Student: A tyrosine lies beside a phenylalanine on this target, among arginines and lysines. The target is a bacterial ribonuclease P protein component: MTFPREARLVRRGEFDAVYRARRRRSSGHFTVFLRANALPHSRFGFSIKKALGNAVVRNRIRRRVREIVRCHQGEIPAGWDIVIHPKSAVARASFAGLRAELLQLLRDL

The starting design is a 75-residue minibinder: QGLLPMFDFEEIARSPEEARELRRELRREVRRLLRRHGAPPEEQLSEPATIQFIMNHMDEIDEFLARFRRRKAAQ

In silico complex, binder last:
């Protein structure tokens, strides 16, 4: 299953609209921001702060988080714009642990 | 909205009184973070700059919110 372009938030204005909806959930490794949309699917943005590491470290984090979303889209409710913001502890966490945590955080939207 | 554009205090808090308390305390915490990290004072920040600052320090803010909730749960 691919992660299509229409399922991505890319533009700064799209991220800002999600933040201004003021819907936030937090866990040990993630903060997620949510905004209901009018689409038959959800869209995902990835906010990777520079303090998480150099470009290599940040790209690894982005790839791991994107892979969780790509492989588990059917477990995430449709109709939401979602910004996923990994916390500093994310770099040391196992993939399986991050997967379980993120999917639980996005349950019951 | 000023310093706290990304927070719904009515959703976070258990009562309107608690929401007002949380708003005051979180505003103080964000001001403290601005000073600690050498950022411009609040009156010089645009809303986009404020959002970016909050995002860059969300770990600390989330920990503050968790401490606030634990304190209220103990009362």
């Amino acid at each position: 299953m691919t992660f299509p372009r229409e399922a991505r938030l890319v533009r700064r204005g799209e991220f800002d609209a999600v933040y201004r909806a003021r819907r936030r959930r937090s866990s040990g490794h993630f903060t997620v921001f949510l905004r209901a949309n009018a689409l038959p699917h959800s869209r995902f943005g990835f906010s990777i702060k520079k303090a998480l590491g150099n470009a290599v470290v940040r790209n690894r984090i982005r790839r791991r988080v994107r892979e969780i979303v790509r492989c588990h889209q059917g477990e995430i409710p449709a109709g939401w714009d979602i910004v996923i913001h990994p916390k500093s502890a994310v770099a040391r966490a196992s993939f399986a642990g991050l997967r379980a945590e993120l999917l639980q955080l996005l349950r019951d939207l | 909205q000023g310093l706290l554009p990304m927070f719904d205090f009515e959703e976070i808090a258990r009562s309107p009184e608690e929401a007002r308390e949380l708003r005051r305390e979180l505003r103080r915490e964000v001001r403290r973070l601005l000073r600690r990290h050498g950022a411009p004072p609040e009156e010089q920040l645009s809303e986009p700059a404020t959002i970016q600052f909050i995002m860059n320090h969300m770990d600390e803010i989330d920990e503050f919110l968790a401490r606030f909730r634990r304190r209220k749960a103990a009362q």

How do the two meet?

Tutor: That tyrosine is the target's Y19. With F33 and H85, it forms a patch covered by the binder's M6, from a loop, and I51, M55 and M58, from helix 2. The binder's F7 rests against target R24, while its E47, D59 and D62 pair with basic side chains. Every structure and effect here is computed, and none is measured.

Student: Is the binder edit N56E tolerated without loss of affinity?

Tutor: Yes, and predicted affinity even improves. N56, in helix 2, only grazes target K49. Glutamate lies against K49 and K50 and hydrogen bonds to the backbone of K50 and A51, probably helped by its longer reach. Binder P5 also gains a backbone hydrogen bond to target R22. This design becomes the parent sequence.

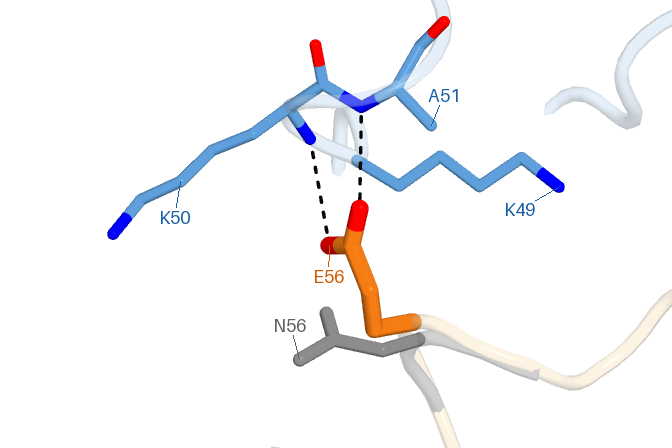
N56E beside target K49, K50 and A51, with the old side chain gray, the new one orange and target residues blue. In every panel, a dashed line is a polar contact in that particular model; the text follows the consensus of the predictions, so the two can differ.

Student: Suppose I claim that D62L binds better than the parent sequence. Do you agree?

Tutor: I disagree; it is predicted to bind far worse. D62, in helix 2, forms salt bridges with target R24 and K87 and hydrogen bonds with S26 and T31. Leucine's side chain can do neither, which may be why the design has no reliable placement on the target.

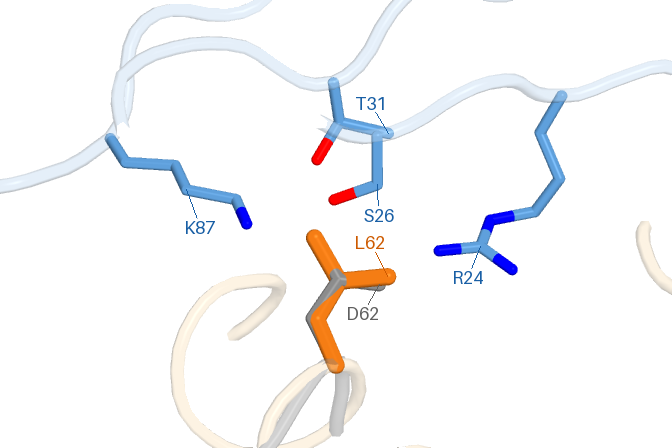
D62L laid onto the earlier design's pose, with target R24, S26, T31 and K87.

Student: Would D59T make a stronger or weaker binder?

Tutor: Much weaker, by prediction. D59, also in helix 2, pairs with target K49, contacts K87 and hydrogen bonds to both the side chain and backbone of S88. With threonine, no convincing complex emerges. A neutral, branched residue presumably cannot sustain that network.

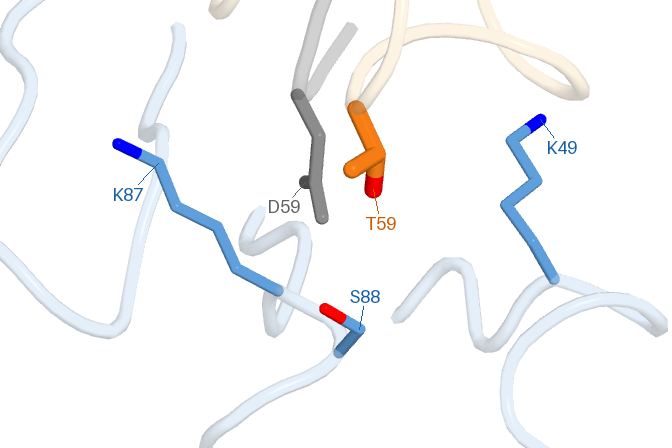
D59T with target K49, K87 and S88.

Student: Can the loop take M6E without losing affinity?

Tutor: No, predicted affinity falls sharply. M6 lies against target Y19 and F33, whereas the glutamate design has no dependable bound arrangement. Burying a charge against aromatic rings is likely to be costly.

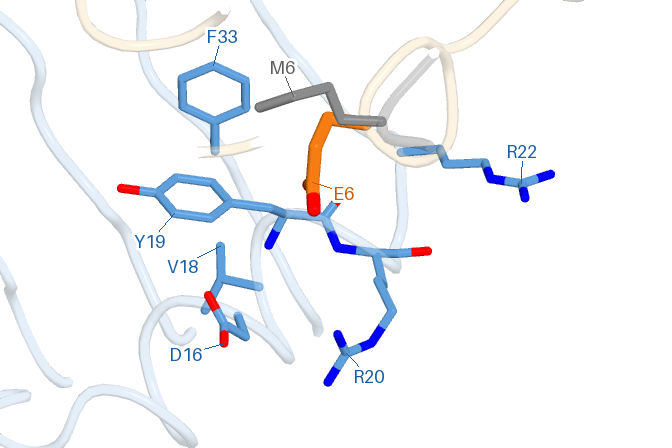
M6E laid onto the earlier design's pose, near target Y19, R20, R22 and F33.

Student: My claim is that E11S improves on the parent sequence. Agree or disagree?

Tutor: Disagree; the predictions are about equal. Loop residue E11 just brushes target R22, and serine makes no lasting contact. The bond from binder P5 to R22 also disappears, at little apparent cost. The parent sequence keeps E11.

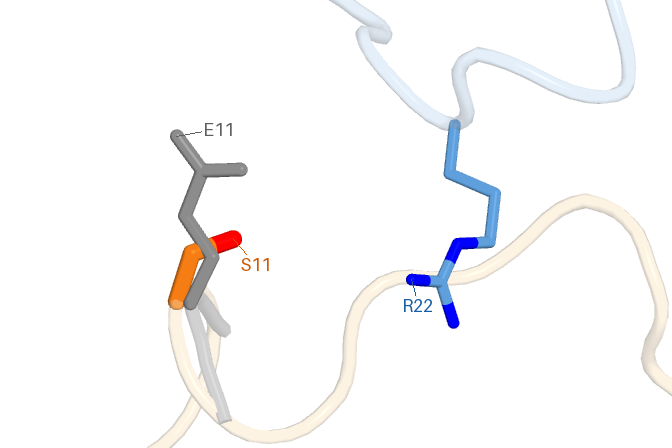
E11S with target R22.

Student: Would you call M6D stronger or weaker?

Tutor: Far weaker in the predictions. Methionine's contact with target Y19 and F33 gives way to an uncertain pose. Aspartate is short as well as charged, so it seems a poor cover for those rings.

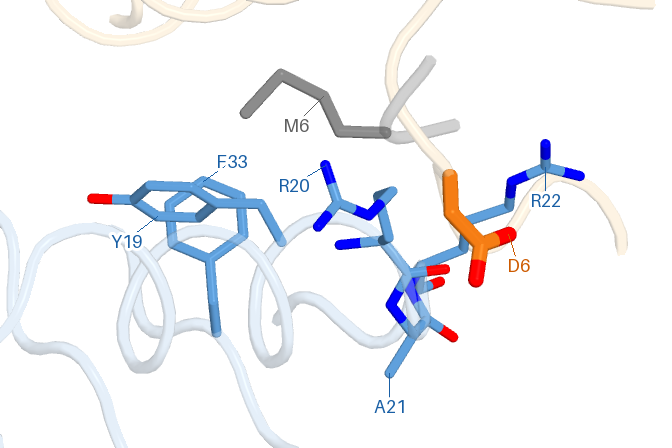
M6D laid onto the earlier design's pose, near target Y19, R20, R22 and F33.

Student: Is M6I tolerated?

Tutor: No, much of the predicted affinity is lost. The design cannot be placed with confidence, so there are no new contacts to inspect. Isoleucine is hydrophobic, but it branches near the backbone and may fit target Y19 and F33 less well than flexible methionine.

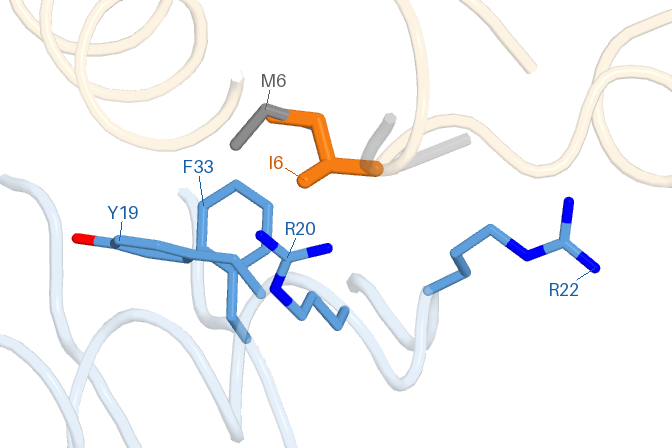
M6I with target Y19, R20, R22 and F33.

Student: Would you agree that E47Q is a better binder than the parent sequence?

Tutor: No, modelled binding is about the same. E47, in helix 2, forms a salt bridge with target R20, which glutamine hardly reaches. That pair seems to add little, perhaps because water competes for both charges. E47 stays.

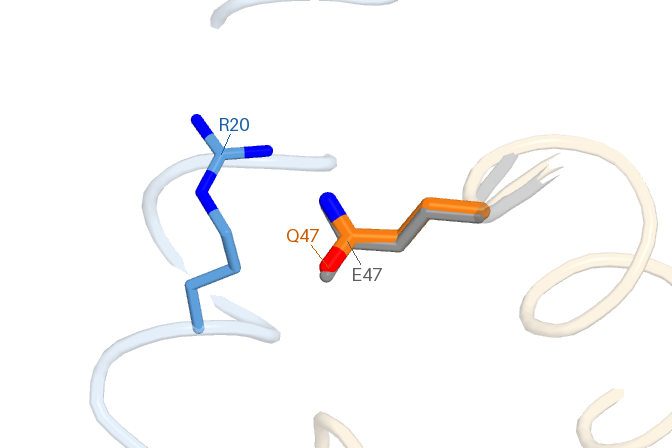
E47Q with target R20.

Student: If I12E is made, is the result stronger or weaker?

Tutor: Stronger, as computed. I12, in the loop, has no consistent contact with the target, while glutamate forms a salt bridge with target R24. The gain plausibly comes from giving that arginine another acidic partner. I12E joins N56E in the parent sequence.

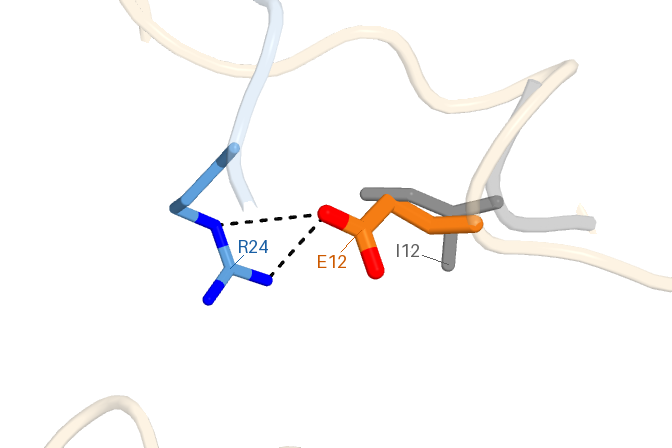
I12E with target R24.

Student: Does this new parent sequence tolerate M6E?

Tutor: No, the predicted loss is again large. Where methionine covers target Y19 and F33, glutamate leaves the complex unresolved. The added salt bridge evidently cannot compensate.

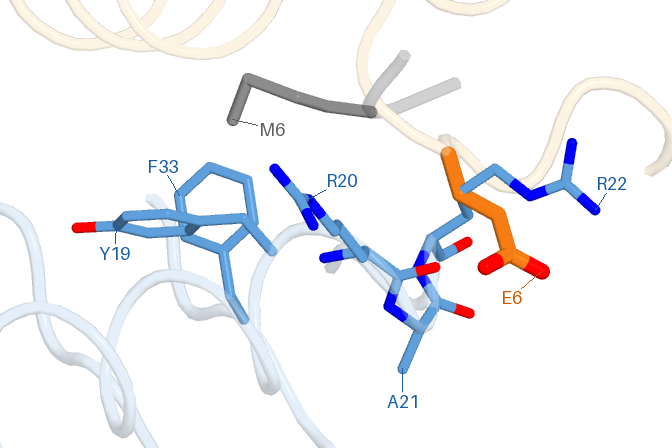
M6E laid onto the earlier design's pose, with target Y19, R20, A21, R22 and F33.

Student: I propose that M55L binds better than the parent sequence. Do you agree?

Tutor: I agree, it is predicted to bind better. At this helix 2 position, both residues sit against target Y19, F33 and H85 and make a backbone hydrogen bond to H85. Binder D62 loses its salt bridge with target R24, so the contacts do not explain the gain. Leucine, being less flexible, may give up less freedom on binding. M55L is carried forward.

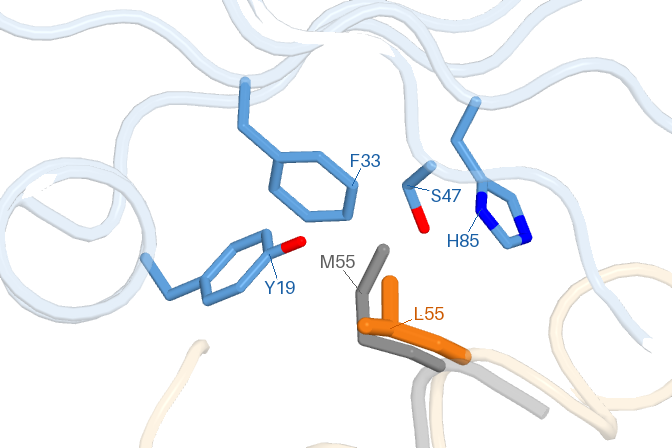
M55L with target Y19, F33, S47 and H85.

Student: Is a design with P5D stronger or weaker?

Tutor: It is expected to be weaker. P5, in the loop, has a backbone hydrogen bond to target R22, while aspartate only skims R20 and R22. Binder D62 regains target R24, but that is not enough. Since E11S loses the same hydrogen bond harmlessly, proline's stiffening of the loop may matter more.

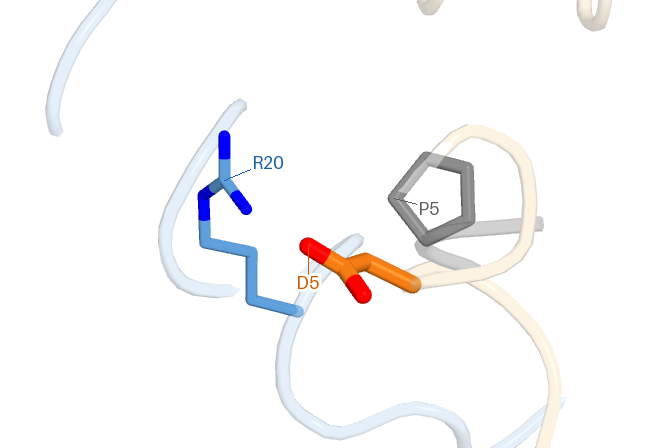
P5D with target R20.

Student: Can E56W be made without loss of affinity?

Tutor: No, predicted affinity drops. Glutamate hydrogen bonds to the backbone of target K50 and A51. Tryptophan instead leans on them and makes a backbone hydrogen bond to K49, while binder D62 recovers target R24. Bulk appears a poor exchange for an acid that accepts hydrogen bonds beside these lysines.

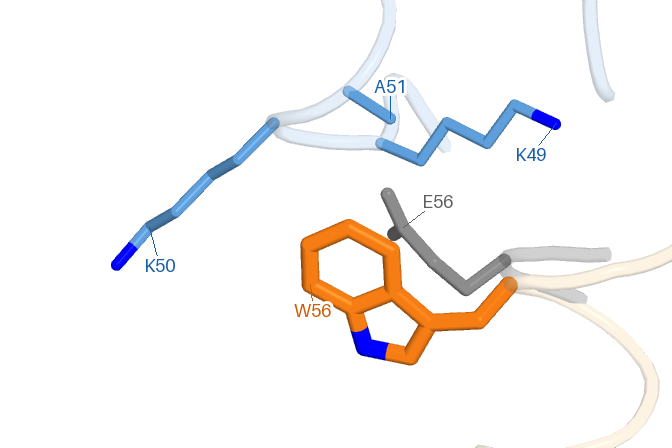
E56W with target K49, K50 and A51.

Student: With L55 in place, I claim M6E beats the parent sequence. Agree or disagree?

Tutor: Disagree; computed binding is far worse. Once more, no trustworthy pose replaces the one with methionine on target Y19 and F33. The apparent mismatch between charge and aromatic surface persists.

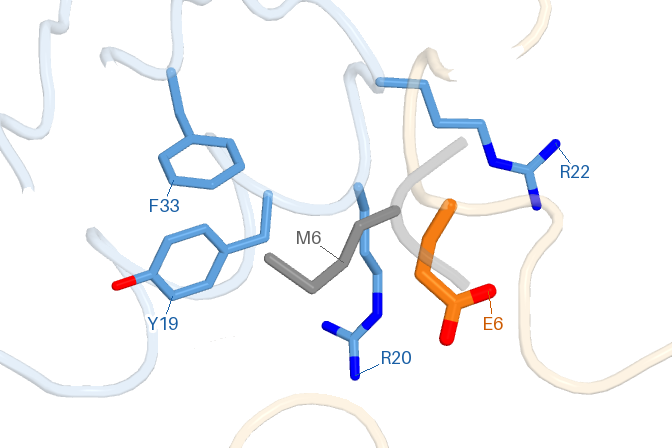
M6E laid onto the earlier design's pose, beside target Y19, R20, R22 and F33.

Student: And M6I on this parent sequence, stronger or weaker?

Tutor: Weaker by prediction, though less drastically than before. This time isoleucine contacts target Y19 and F33, as methionine does, and binder D62 pairs with target R24 again. Touching the same residues yet faring worse suggests that side chain shape matters here.

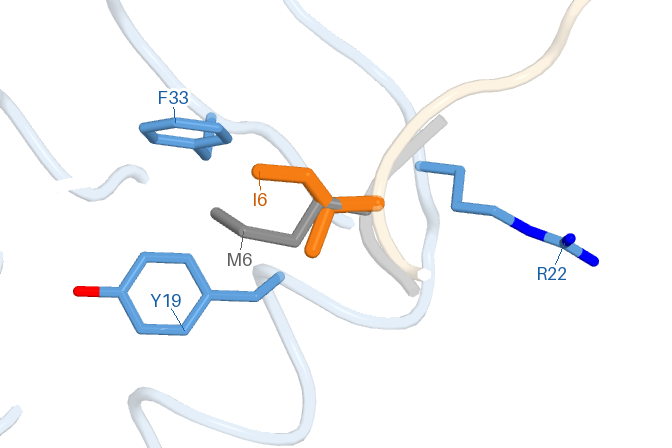
M6I beside target Y19, R22 and F33.

Student: Is R69D tolerated without loss of affinity?

Tutor: Yes, with predicted affinity essentially unchanged. R69, in helix 2, holds a positive charge near target R24, and aspartate has no stable target contact. Binder D62 regains R24 while binder P5 loses its bond to target R22. These changes may cancel, or each may be small. The parent sequence keeps R69.

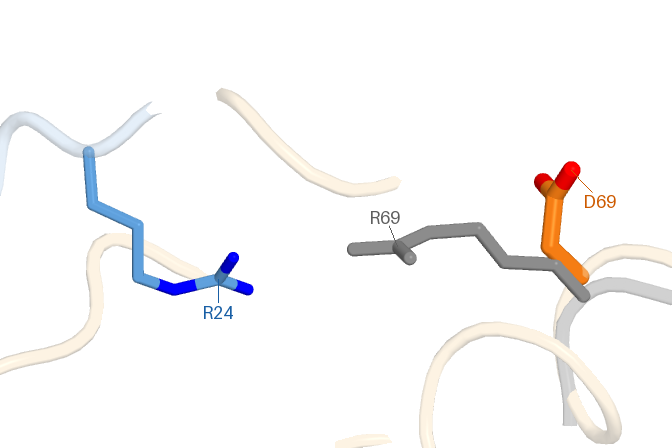
R69D with target R24.

Student: Say I claim that D62N is a better binder than the parent sequence. Do you agree?

Tutor: I disagree; it is predicted to bind far worse. D62 hydrogen bonds to target S26 and T31 and forms a salt bridge with K87, but the asparagine design finds no credible pose. Asparagine has a similar size and can still hydrogen bond, so the negative charge is probably what is missed.

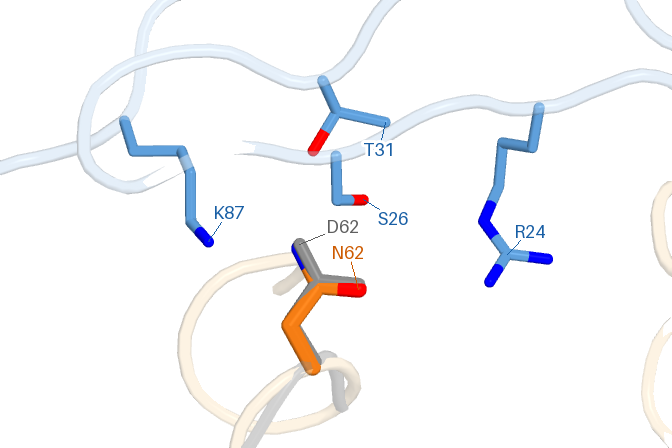
D62N laid onto the earlier design's pose, with target R24, S26, T31 and K87.

Student: Which design ranks highest overall?

Tutor: The one carrying I12E, M55L and N56E, which has a confidently modelled interface and is predicted to bind far better than the start: QGLLPMFDFEEEARSPEEARELRRELRREVRRLLRRHGAPPEEQLSEPATIQFILEHMDEIDEFLARFRRRKAAQ

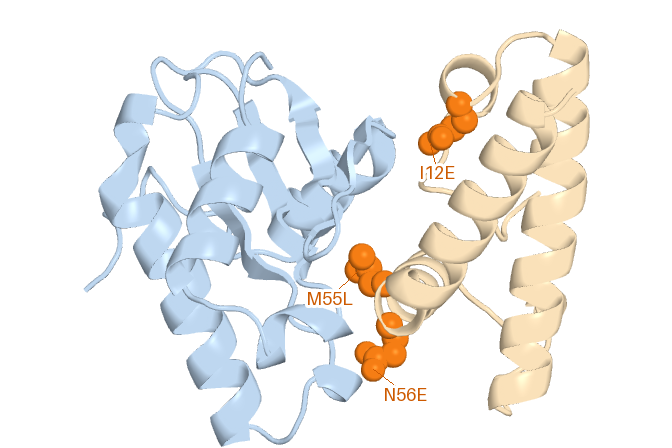
The whole final complex, with the target pale blue, the binder pale orange and side chains that differ from the start as orange spheres.

Student: What does this target want from a binder?

Tutor: The predictions favor well-fitted hydrophobic side chains over the target's Y19, F33 and H85. On the binder, that means methionine at 6 and leucine at 55, alongside I51 and M58, which these edits leave untested. Around that patch they favor precisely placed acids: D59 for target K49 and S88, D62 for target S26, T31 and K87, E56 for the backbone of target K50 and A51, and E12 for target R24. Proline is preferred to aspartate at binder position 5.

They argue most strongly against an acid at binder position 6 and against removing the charge at 59 or 62. Isoleucine at 6 and tryptophan at 56 are also disfavored, while the edits at 11, 47 and 69 make little difference. Although the target is basic, negative charge seems to help only at particular sites, especially where it also supplies hydrogen bonds.